# Minibinder substitutions against a GAT domain-containing protein

The target is a GAT domain-containing protein from Araneus ventricosus.

Target sequence: MGKNMLQKLNRLRGTIRNRVTRLNKAAESYEPPATQEESEMILNQKLQNVSELKAQMKKLLADYLDLPDSTNLEETLEVIYNMEEEIEDLQVKFKILITKYCKAPNADNGPMTVHKPKLKIPDLPLPEFMGKYEEYK

Starting binder sequence: SLRNNKNELAYLEGKYAEIQAEHRENKAHGRPRYSEEIYQKLLAIMERRIRQTKEMIAETEAEIAAAMQ

Backbone model:
Amino acid sequence: MGKNMLQKLNRLRGTIRNRVTRLNKAAESYEPPATQEESEMILNQKLQNVSELKAQMKKLLADYLDLPDSTNLEETLEVIYNMEEEIEDLQVKFKILITKYCKAPNADNGPMTVHKPKLKIPDLPLPEFMGKYEEYK
Amino acid sequence: SLRNNKNELAYLEGKYAEIQAEHRENKAHGRPRYSEEIYQKLLAIMERRIRQTKEMIAETEAEIAAAMQ
């Protein structure tokens, strides 16, 4: 019966861990499809999935920190820190893949700039889950 | 959106300060909630989130400024 919320958060963390593992496998085994347009669509979706993971981690950490002060979070916070680092690495991996496979001229991008083509990846945090409690009004 | 990002930044900076104040108070009473190593990892997470939110705000403001030219 005891620490039901802690167990729920631990299960959610495991689910997020599985998603990180799947995305890392997708990055490591990425094989470009026949067209650059298909690569762009696939890799944009993967980066969107990474953005969603970042938002989930923000809410998860906030929920852990809201547990009673008597809760021992030492190992939990170390695991979360490592997962956060892995998710940042995933973001970089997919951005590198985009530079590699989505940069070739497909439709001749008009003016070339000194910066690489920027994916429209929202580096956005998940708006409503970033620890804000809109229901508290 | 820009407003949402500014609201998020305010929340993150408030939470960051709260985490630091709680650690300082708990150490002063000899009962830190976390080891110094784990506390620094928590701060690093918050600092990265703050930095990334500031970068999104700056990028959005630059896009708005460029569109006005």

All structures and binding outcomes here are computational predictions rather than measurements.

## Binder helix 2 and the preceding loop

The first candidate, I19V with I38F, gives a large predicted loss of binding. In the parent sequence, binder Ile19 only grazes target Leu65, whereas Ile38, in helix 2, rests against target Glu74, Leu77 and Glu78. A phenyl ring may be too bulky there, but the candidate has no reliable pose to confirm this.

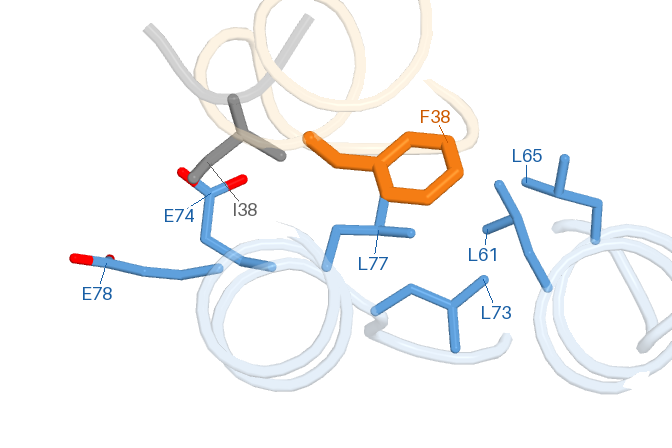
I38F, overlaid on the parent pose near target Glu74, Leu77 and Glu78, with the old side chain gray, the new one orange and target residues blue. Each close-up shows one of several predicted models, with close polar atoms joined by dashes; the discussion ignores those that don't recur across predictions.

With E8D, Y11N and K41I, predicted affinity decreases sharply. Binder positions 8 and 11 have no persistent target contact before or after. Ile41 keeps the packing of Lys41 on target Tyr81 and adds packing on Leu77 and Glu78, but cannot form its salt bridge to Glu78. The pose shifts and binder Ser35 loses its hydrogen bonds to target Glu74, which may contribute.

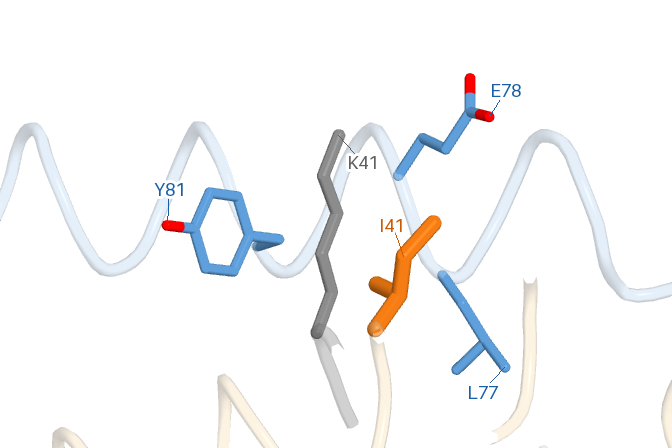
K41I beside target Leu77, Glu78 and Tyr81.

R33Q with I45Q is predicted to bind much worse. In the parent, loop residue Arg33 hydrogen-bonds to the backbone of target Leu67 and pairs with Asp69, while binder Ile45 lies against target Tyr81 and Glu84. The glutamines remove a charge and a hydrophobic surface, and either could matter; no dependable pose emerges.

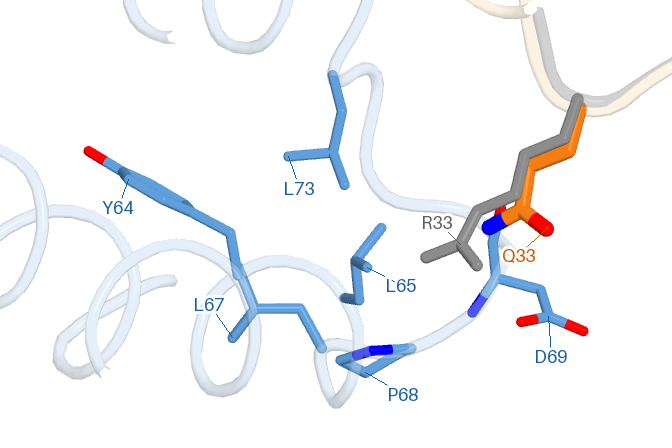
R33Q, overlaid on the parent pose near target Leu67, Pro68 and Asp69.

Combining Q52D and T53L produces a large predicted loss. Binder Gln52 hydrogen-bonds to both target Lys54 and Glu88, as an amide can donate and accept. In a shifted pose, Asp52 forms a salt bridge with Lys54 but brings negative charge close to Glu88, probably a poor trade. Binder position 53 has no stable contact either way.

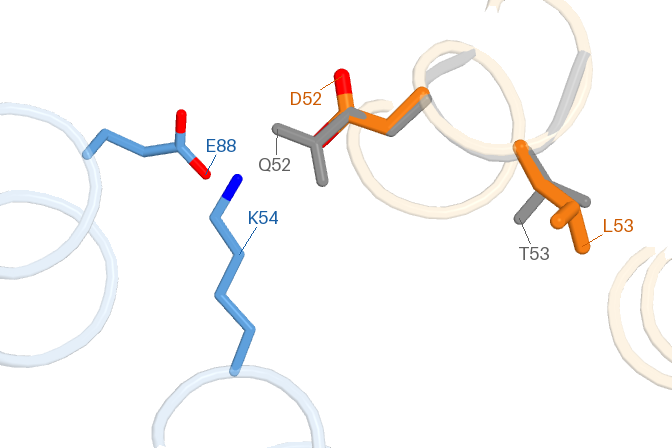
Q52D and T53L with target Lys54 and Glu88.

The pair R33E and I38K is predicted to diminish binding. The binder docks differently: Glu33 pairs with target Lys58 instead of Asp69, and Lys38 leaves the Leu77 patch to pack on target Ala62 and Leu65 and pair with Asp66. These new salt bridges apparently do not make up for the original arrangement.

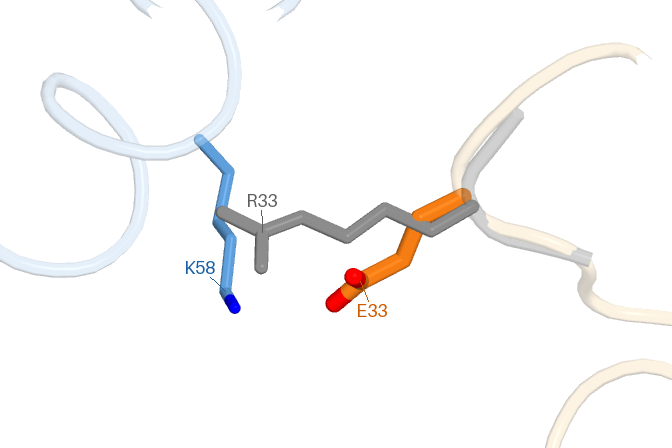
R33E beside target Lys58.

For R48M with E59Q, predicted affinity decreases. Binder Arg48 forms salt bridges with target Glu84, Glu85 and Glu88; in a shifted pose, Met48 packs on Glu84 and Glu88 but offers no countercharge. This acidic cluster likely prefers a cation, although binder position 59 also loses a marginal contact with target Lys118.

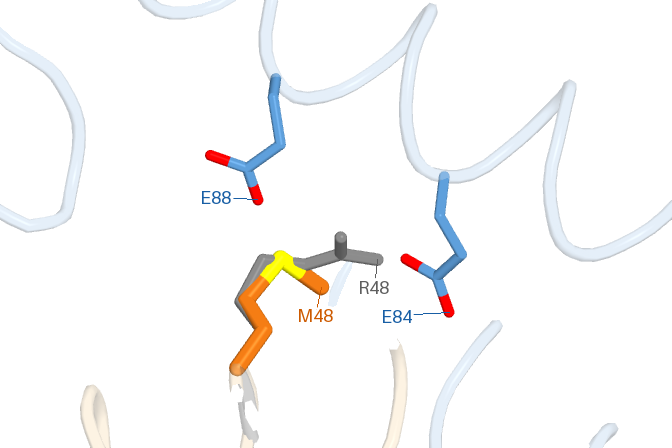
R48M beside target Glu84 and Glu88.

## The binder loop and outlying helical positions

R33M with Y34M results in a large predicted loss. Binder Met34 still packs on target Leu77, as Tyr34 does, but Met33 has no lasting contact and the pose moves. The likelier cause is removal of the guanidinium group that engages the target loop at Leu67 and Asp69.

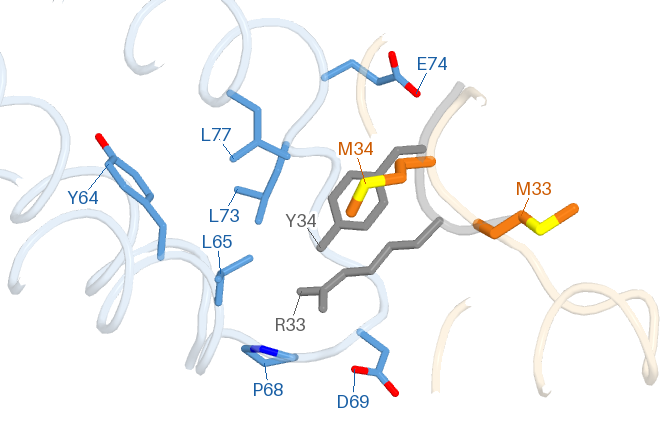
R33M and Y34M near target Leu65, Asp69 and Leu77.

N4E with E13Q is predicted to bind better, and this candidate becomes the parent sequence. Neither helix 1 position steadily touches the target, before or after, so direct contacts do not explain the gain. In the shifted pose, binder Arg33 gives up its salt bridge to target Asp69, instead packing on it and hydrogen-bonding to the backbone of Leu65, Leu67 and Pro68.

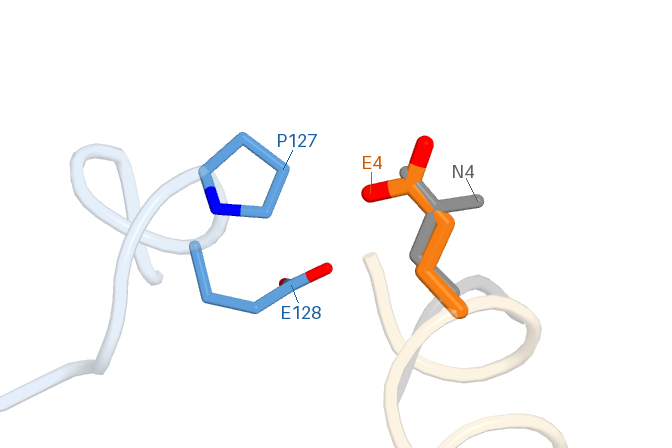
N4E with target Pro127 and Glu128.

On this new parent, R33A and E63D greatly diminish predicted binding. Binder Ala33 makes none of the arginine's contacts with the target backbone, and the binder adopts a different pose. Binder Glu63 only brushes target Lys116 and Asp63 has no regular contact, so the truncated arginine is the more plausible explanation.

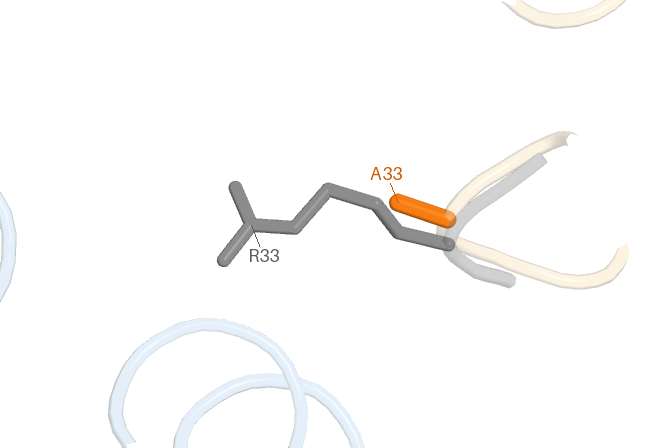
R33A, with no target residue close enough to be drawn.

## The surface around target Leu77 and Glu78

I38F with A67R brings a large predicted loss. Binder Ala67 has no steady target contact, while Ile38 sits on target Glu74, Leu77 and Glu78. As with the earlier Phe38 candidate, no pose can be assigned with confidence. The recurrence with a different accompanying substitution suggests that the ring fits poorly.

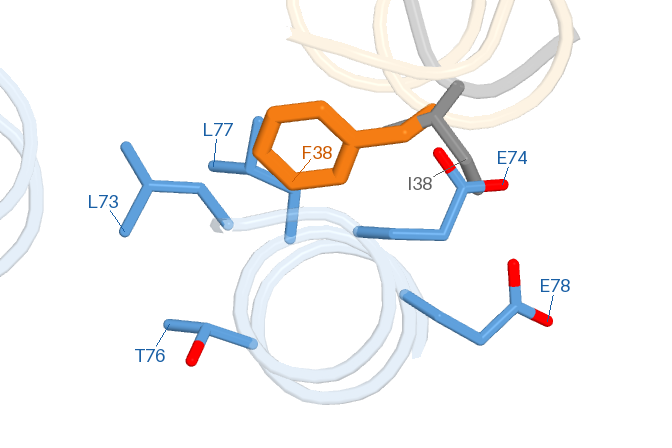
I38F, overlaid on the parent pose near target Glu74, Leu77 and Glu78.

When I38L is paired with Q52E, predicted affinity falls steeply. Binder Leu38 touches the same three target residues as isoleucine, though the pose shifts. Glu52 exchanges a hydrogen bond to target Glu88 for a like-charge approach, while gaining a salt bridge to Lys54. This resembles Asp52 and points to the acid, without excluding a cost from leucine.

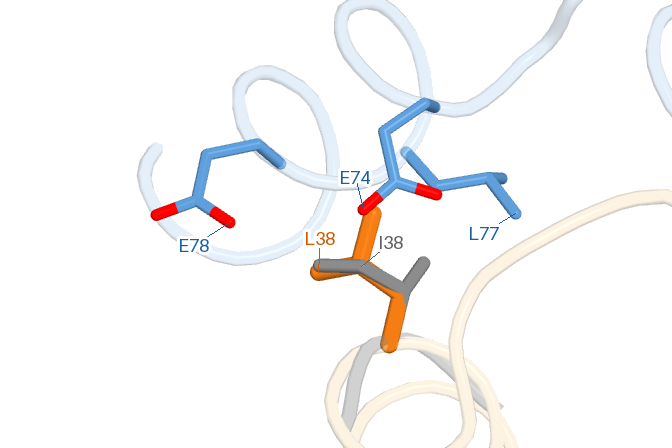
I38L against target Glu74, Leu77 and Glu78.

The candidate carrying L2Y, R33K and I38L is predicted to bind far worse. Its pose is too uncertain to assign contacts. Binder Leu2 has no persistent contact in the parent. Lys33 retains the positive charge but has fewer hydrogen-bond donors for the target backbone, and Leu38 moves the branch point of the side chain facing target Leu77. Either conservative change could be responsible.

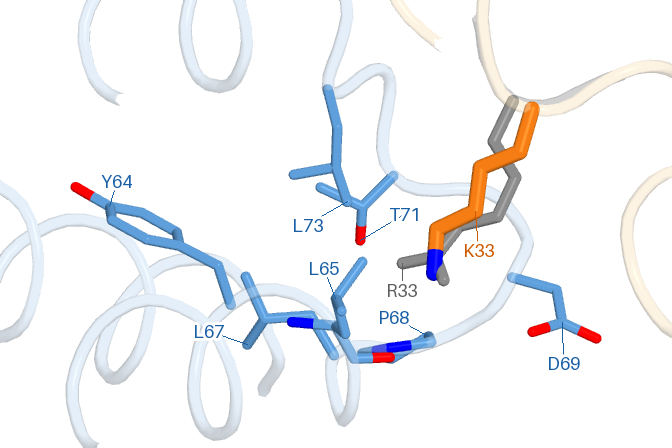
R33K, overlaid on the parent pose near target Leu65, Leu67, Pro68 and Asp69.

E4K with K41R causes a large predicted decrease in affinity. In the parent, binder Glu4 has no stable contact, and Lys41 lies on target Glu78 and Tyr81, pairing with the former. Arginine could in principle do the same, yet no credible pose is found. The contacts leave this unexplained, and the charge reversal at binder position 4 may contribute.

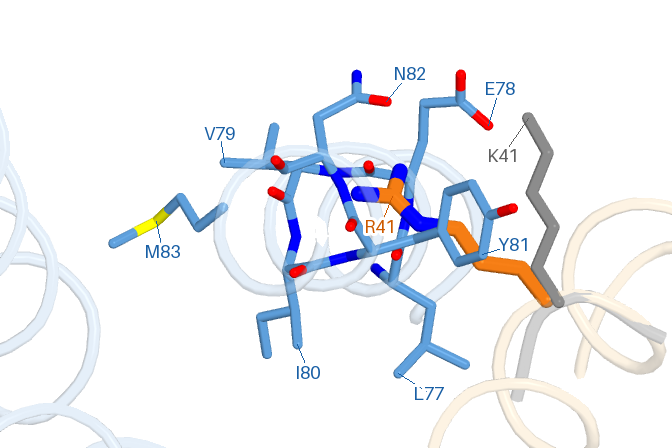
K41R, overlaid on the parent pose near target Glu78 and Tyr81.

## Target Lys58, Leu61 and the adjoining helical face

Y34L with R49Y is predicted to boost binding, and both substitutions are carried forward. Binder Leu34 preserves the packing on target Leu77. Arg49 packs on target Lys58 and forms a salt bridge with Glu84; Tyr49 packs on both, hydrogen-bonds to Glu84 and also reaches Leu61. A ring with a polar tip plausibly suits this mixed surface, though neither substitution is tested alone.

As the pose shifts, binder Leu42 gains target Leu77 and binder Lys15 meets target Leu65. Binder Arg33 trades two backbone hydrogen bonds for its former salt bridge to target Asp69, and binder Arg48 loses its pairing with target Glu84.

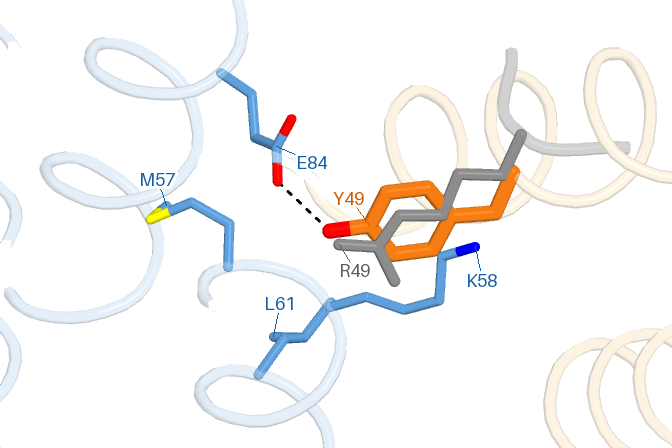
R49Y among target Met57, Lys58, Leu61 and Glu84.

Q40E, K41Y and E63Y together leave predicted affinity essentially unchanged, and the parent sequence is retained. Binder positions 40 and 63 have no steady contacts. Tyr41 packs on target Glu78 and Tyr81 without the lysine's salt bridge, so that ion pair appears dispensable here, perhaps offset by the ring's packing.

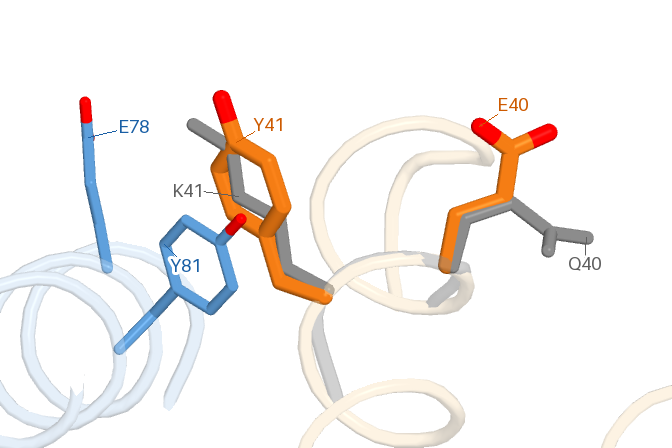
K41Y and Q40E with target Glu78 and Tyr81.

With E8K and L42I, the predicted loss is large. Binder Glu8, which in this parent pairs with target Lys58, becomes a lysine facing a like charge. Binder Leu42 spans target Leu61, Leu65 and Leu77, whereas Ile42 reaches only Leu77. Repulsion and reduced hydrophobic packing may both contribute, despite a restored salt bridge between binder Arg48 and target Glu84.

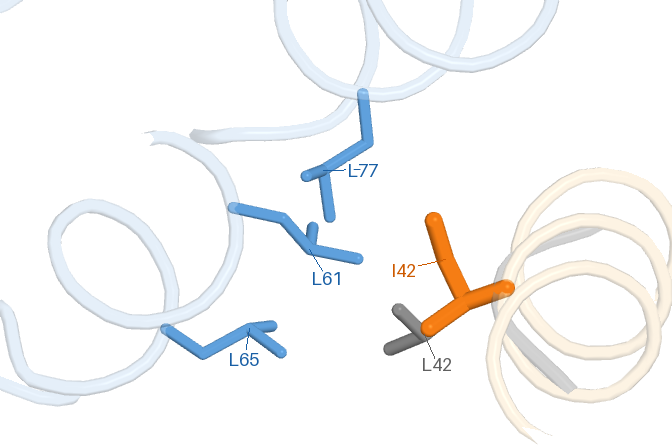
L42I with target Leu61, Leu65 and Leu77.

L12F, E37S and M46Y yield a predicted gain, and all three enter the parent sequence. Binder Phe12 packs on target Lys58, where Leu12 has no lasting contact. Ser37 removes a negative charge near target Glu78. Met46 scarcely reaches target Leu61, but Tyr46 covers both Leu61 and Leu65. Binder Ile45 also gains target Leu61, while binder Lys15 leaves target Leu65. Broader packing and less repulsion could each help; their shares are unresolved.

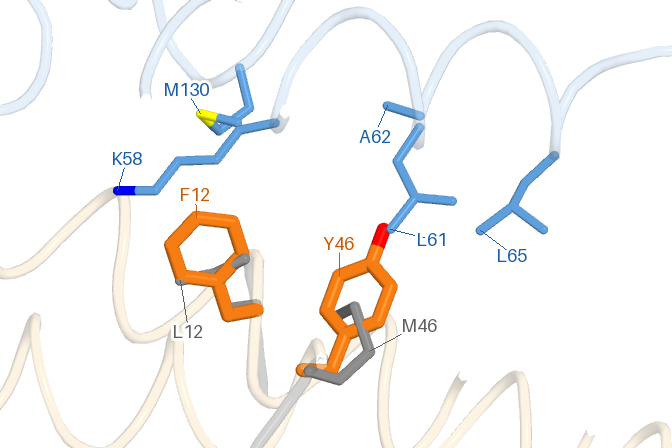
M46Y and L12F near target Lys58, Leu61 and Leu65.

The combination of N7R, I45V and Y49R is predicted to bind worse. Binder position 7 has no steady contact in either form. The shorter Val45 keeps target Tyr81 and Glu84 but loses Leu61. Arg49 also loses Leu61, although it pairs with target Glu84 and hydrogen-bonds to the Met57 backbone. Together, these changes suggest that covering Leu61 matters more than the added polar contacts.

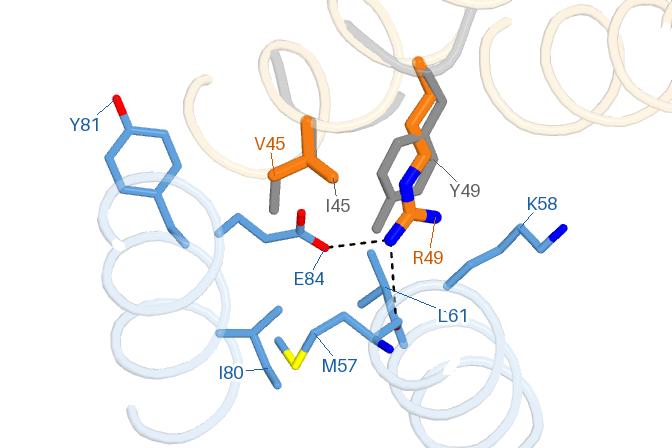
Y49R and I45V near target Met57, Leu61, Tyr81 and Glu84.

N7Y with Q52D sharply lowers predicted affinity. Binder Tyr7, like Asn7, makes no persistent contact. In a shifted pose, Asp52 loses the glutamine's hydrogen bonds to target Lys54 and Glu88 and sits near the negative charge of Glu88, this time without a salt bridge. Repulsion is again a likely cause.

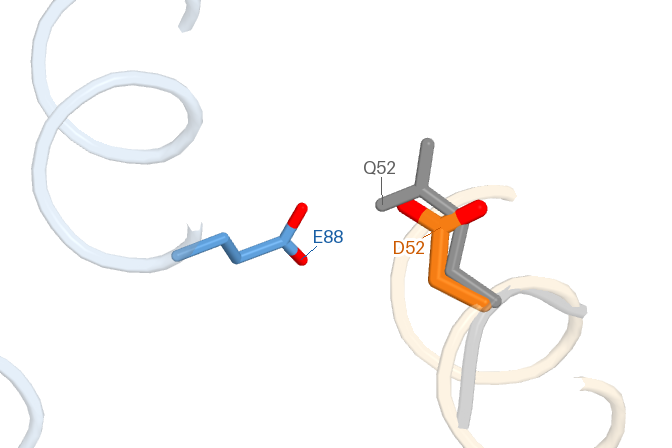
Q52D beside target Glu88.

## The complete interface

The best design carries N4E, L12F, E13Q, Y34L, E37S, M46Y and R49Y. It is predicted to bind far better than the starting binder, and its interface is modelled with confidence.

Final binder sequence: SLRENKNELAYFQGKYAEIQAEHRENKAHGRPRLSESIYQKLLAIYERYIRQTKEMIAETEAEIAAAMQ

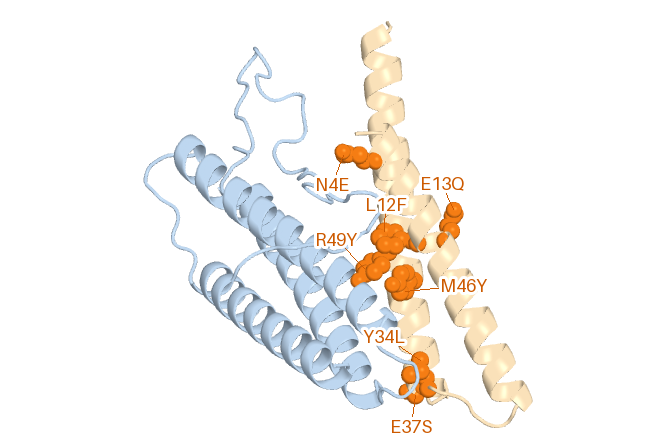
The whole final complex, with the target pale blue, the binder pale orange and side chains that differ from the start as orange spheres.

The predictions favor broad hydrophobic coverage of target Leu61, Leu65 and Leu77, supplied by binder Leu34, Ile38, Leu42, Ile45, Tyr46 and Tyr49. Aromatic side chains appear to suit binder positions 46 and 49, and position 12 against target Lys58. Binder position 38 fares best as isoleucine, and position 41 accommodates lysine or tyrosine against target Glu78 and Tyr81.

Around this core, the predictions favor matched polar groups: binder Arg33 at the target's Pro68 and Asp69, binder Ser35 hydrogen-bonding to target Glu74, binder Arg48 at the acidic patch around target Glu85, binder Glu8 opposite target Lys58, and a neutral binder Gln52 bridging target Lys54 and Glu88.

They disfavor replacing binder Arg33 or Ile38, placing an acid at position 52 or a positive charge at position 8, and withdrawing packing from target Leu61. A neutral residue at binder position 37 also avoids a like charge beside target Glu78. Because every candidate combines substitutions, these preferences are inferences, firmest where the same pattern recurs.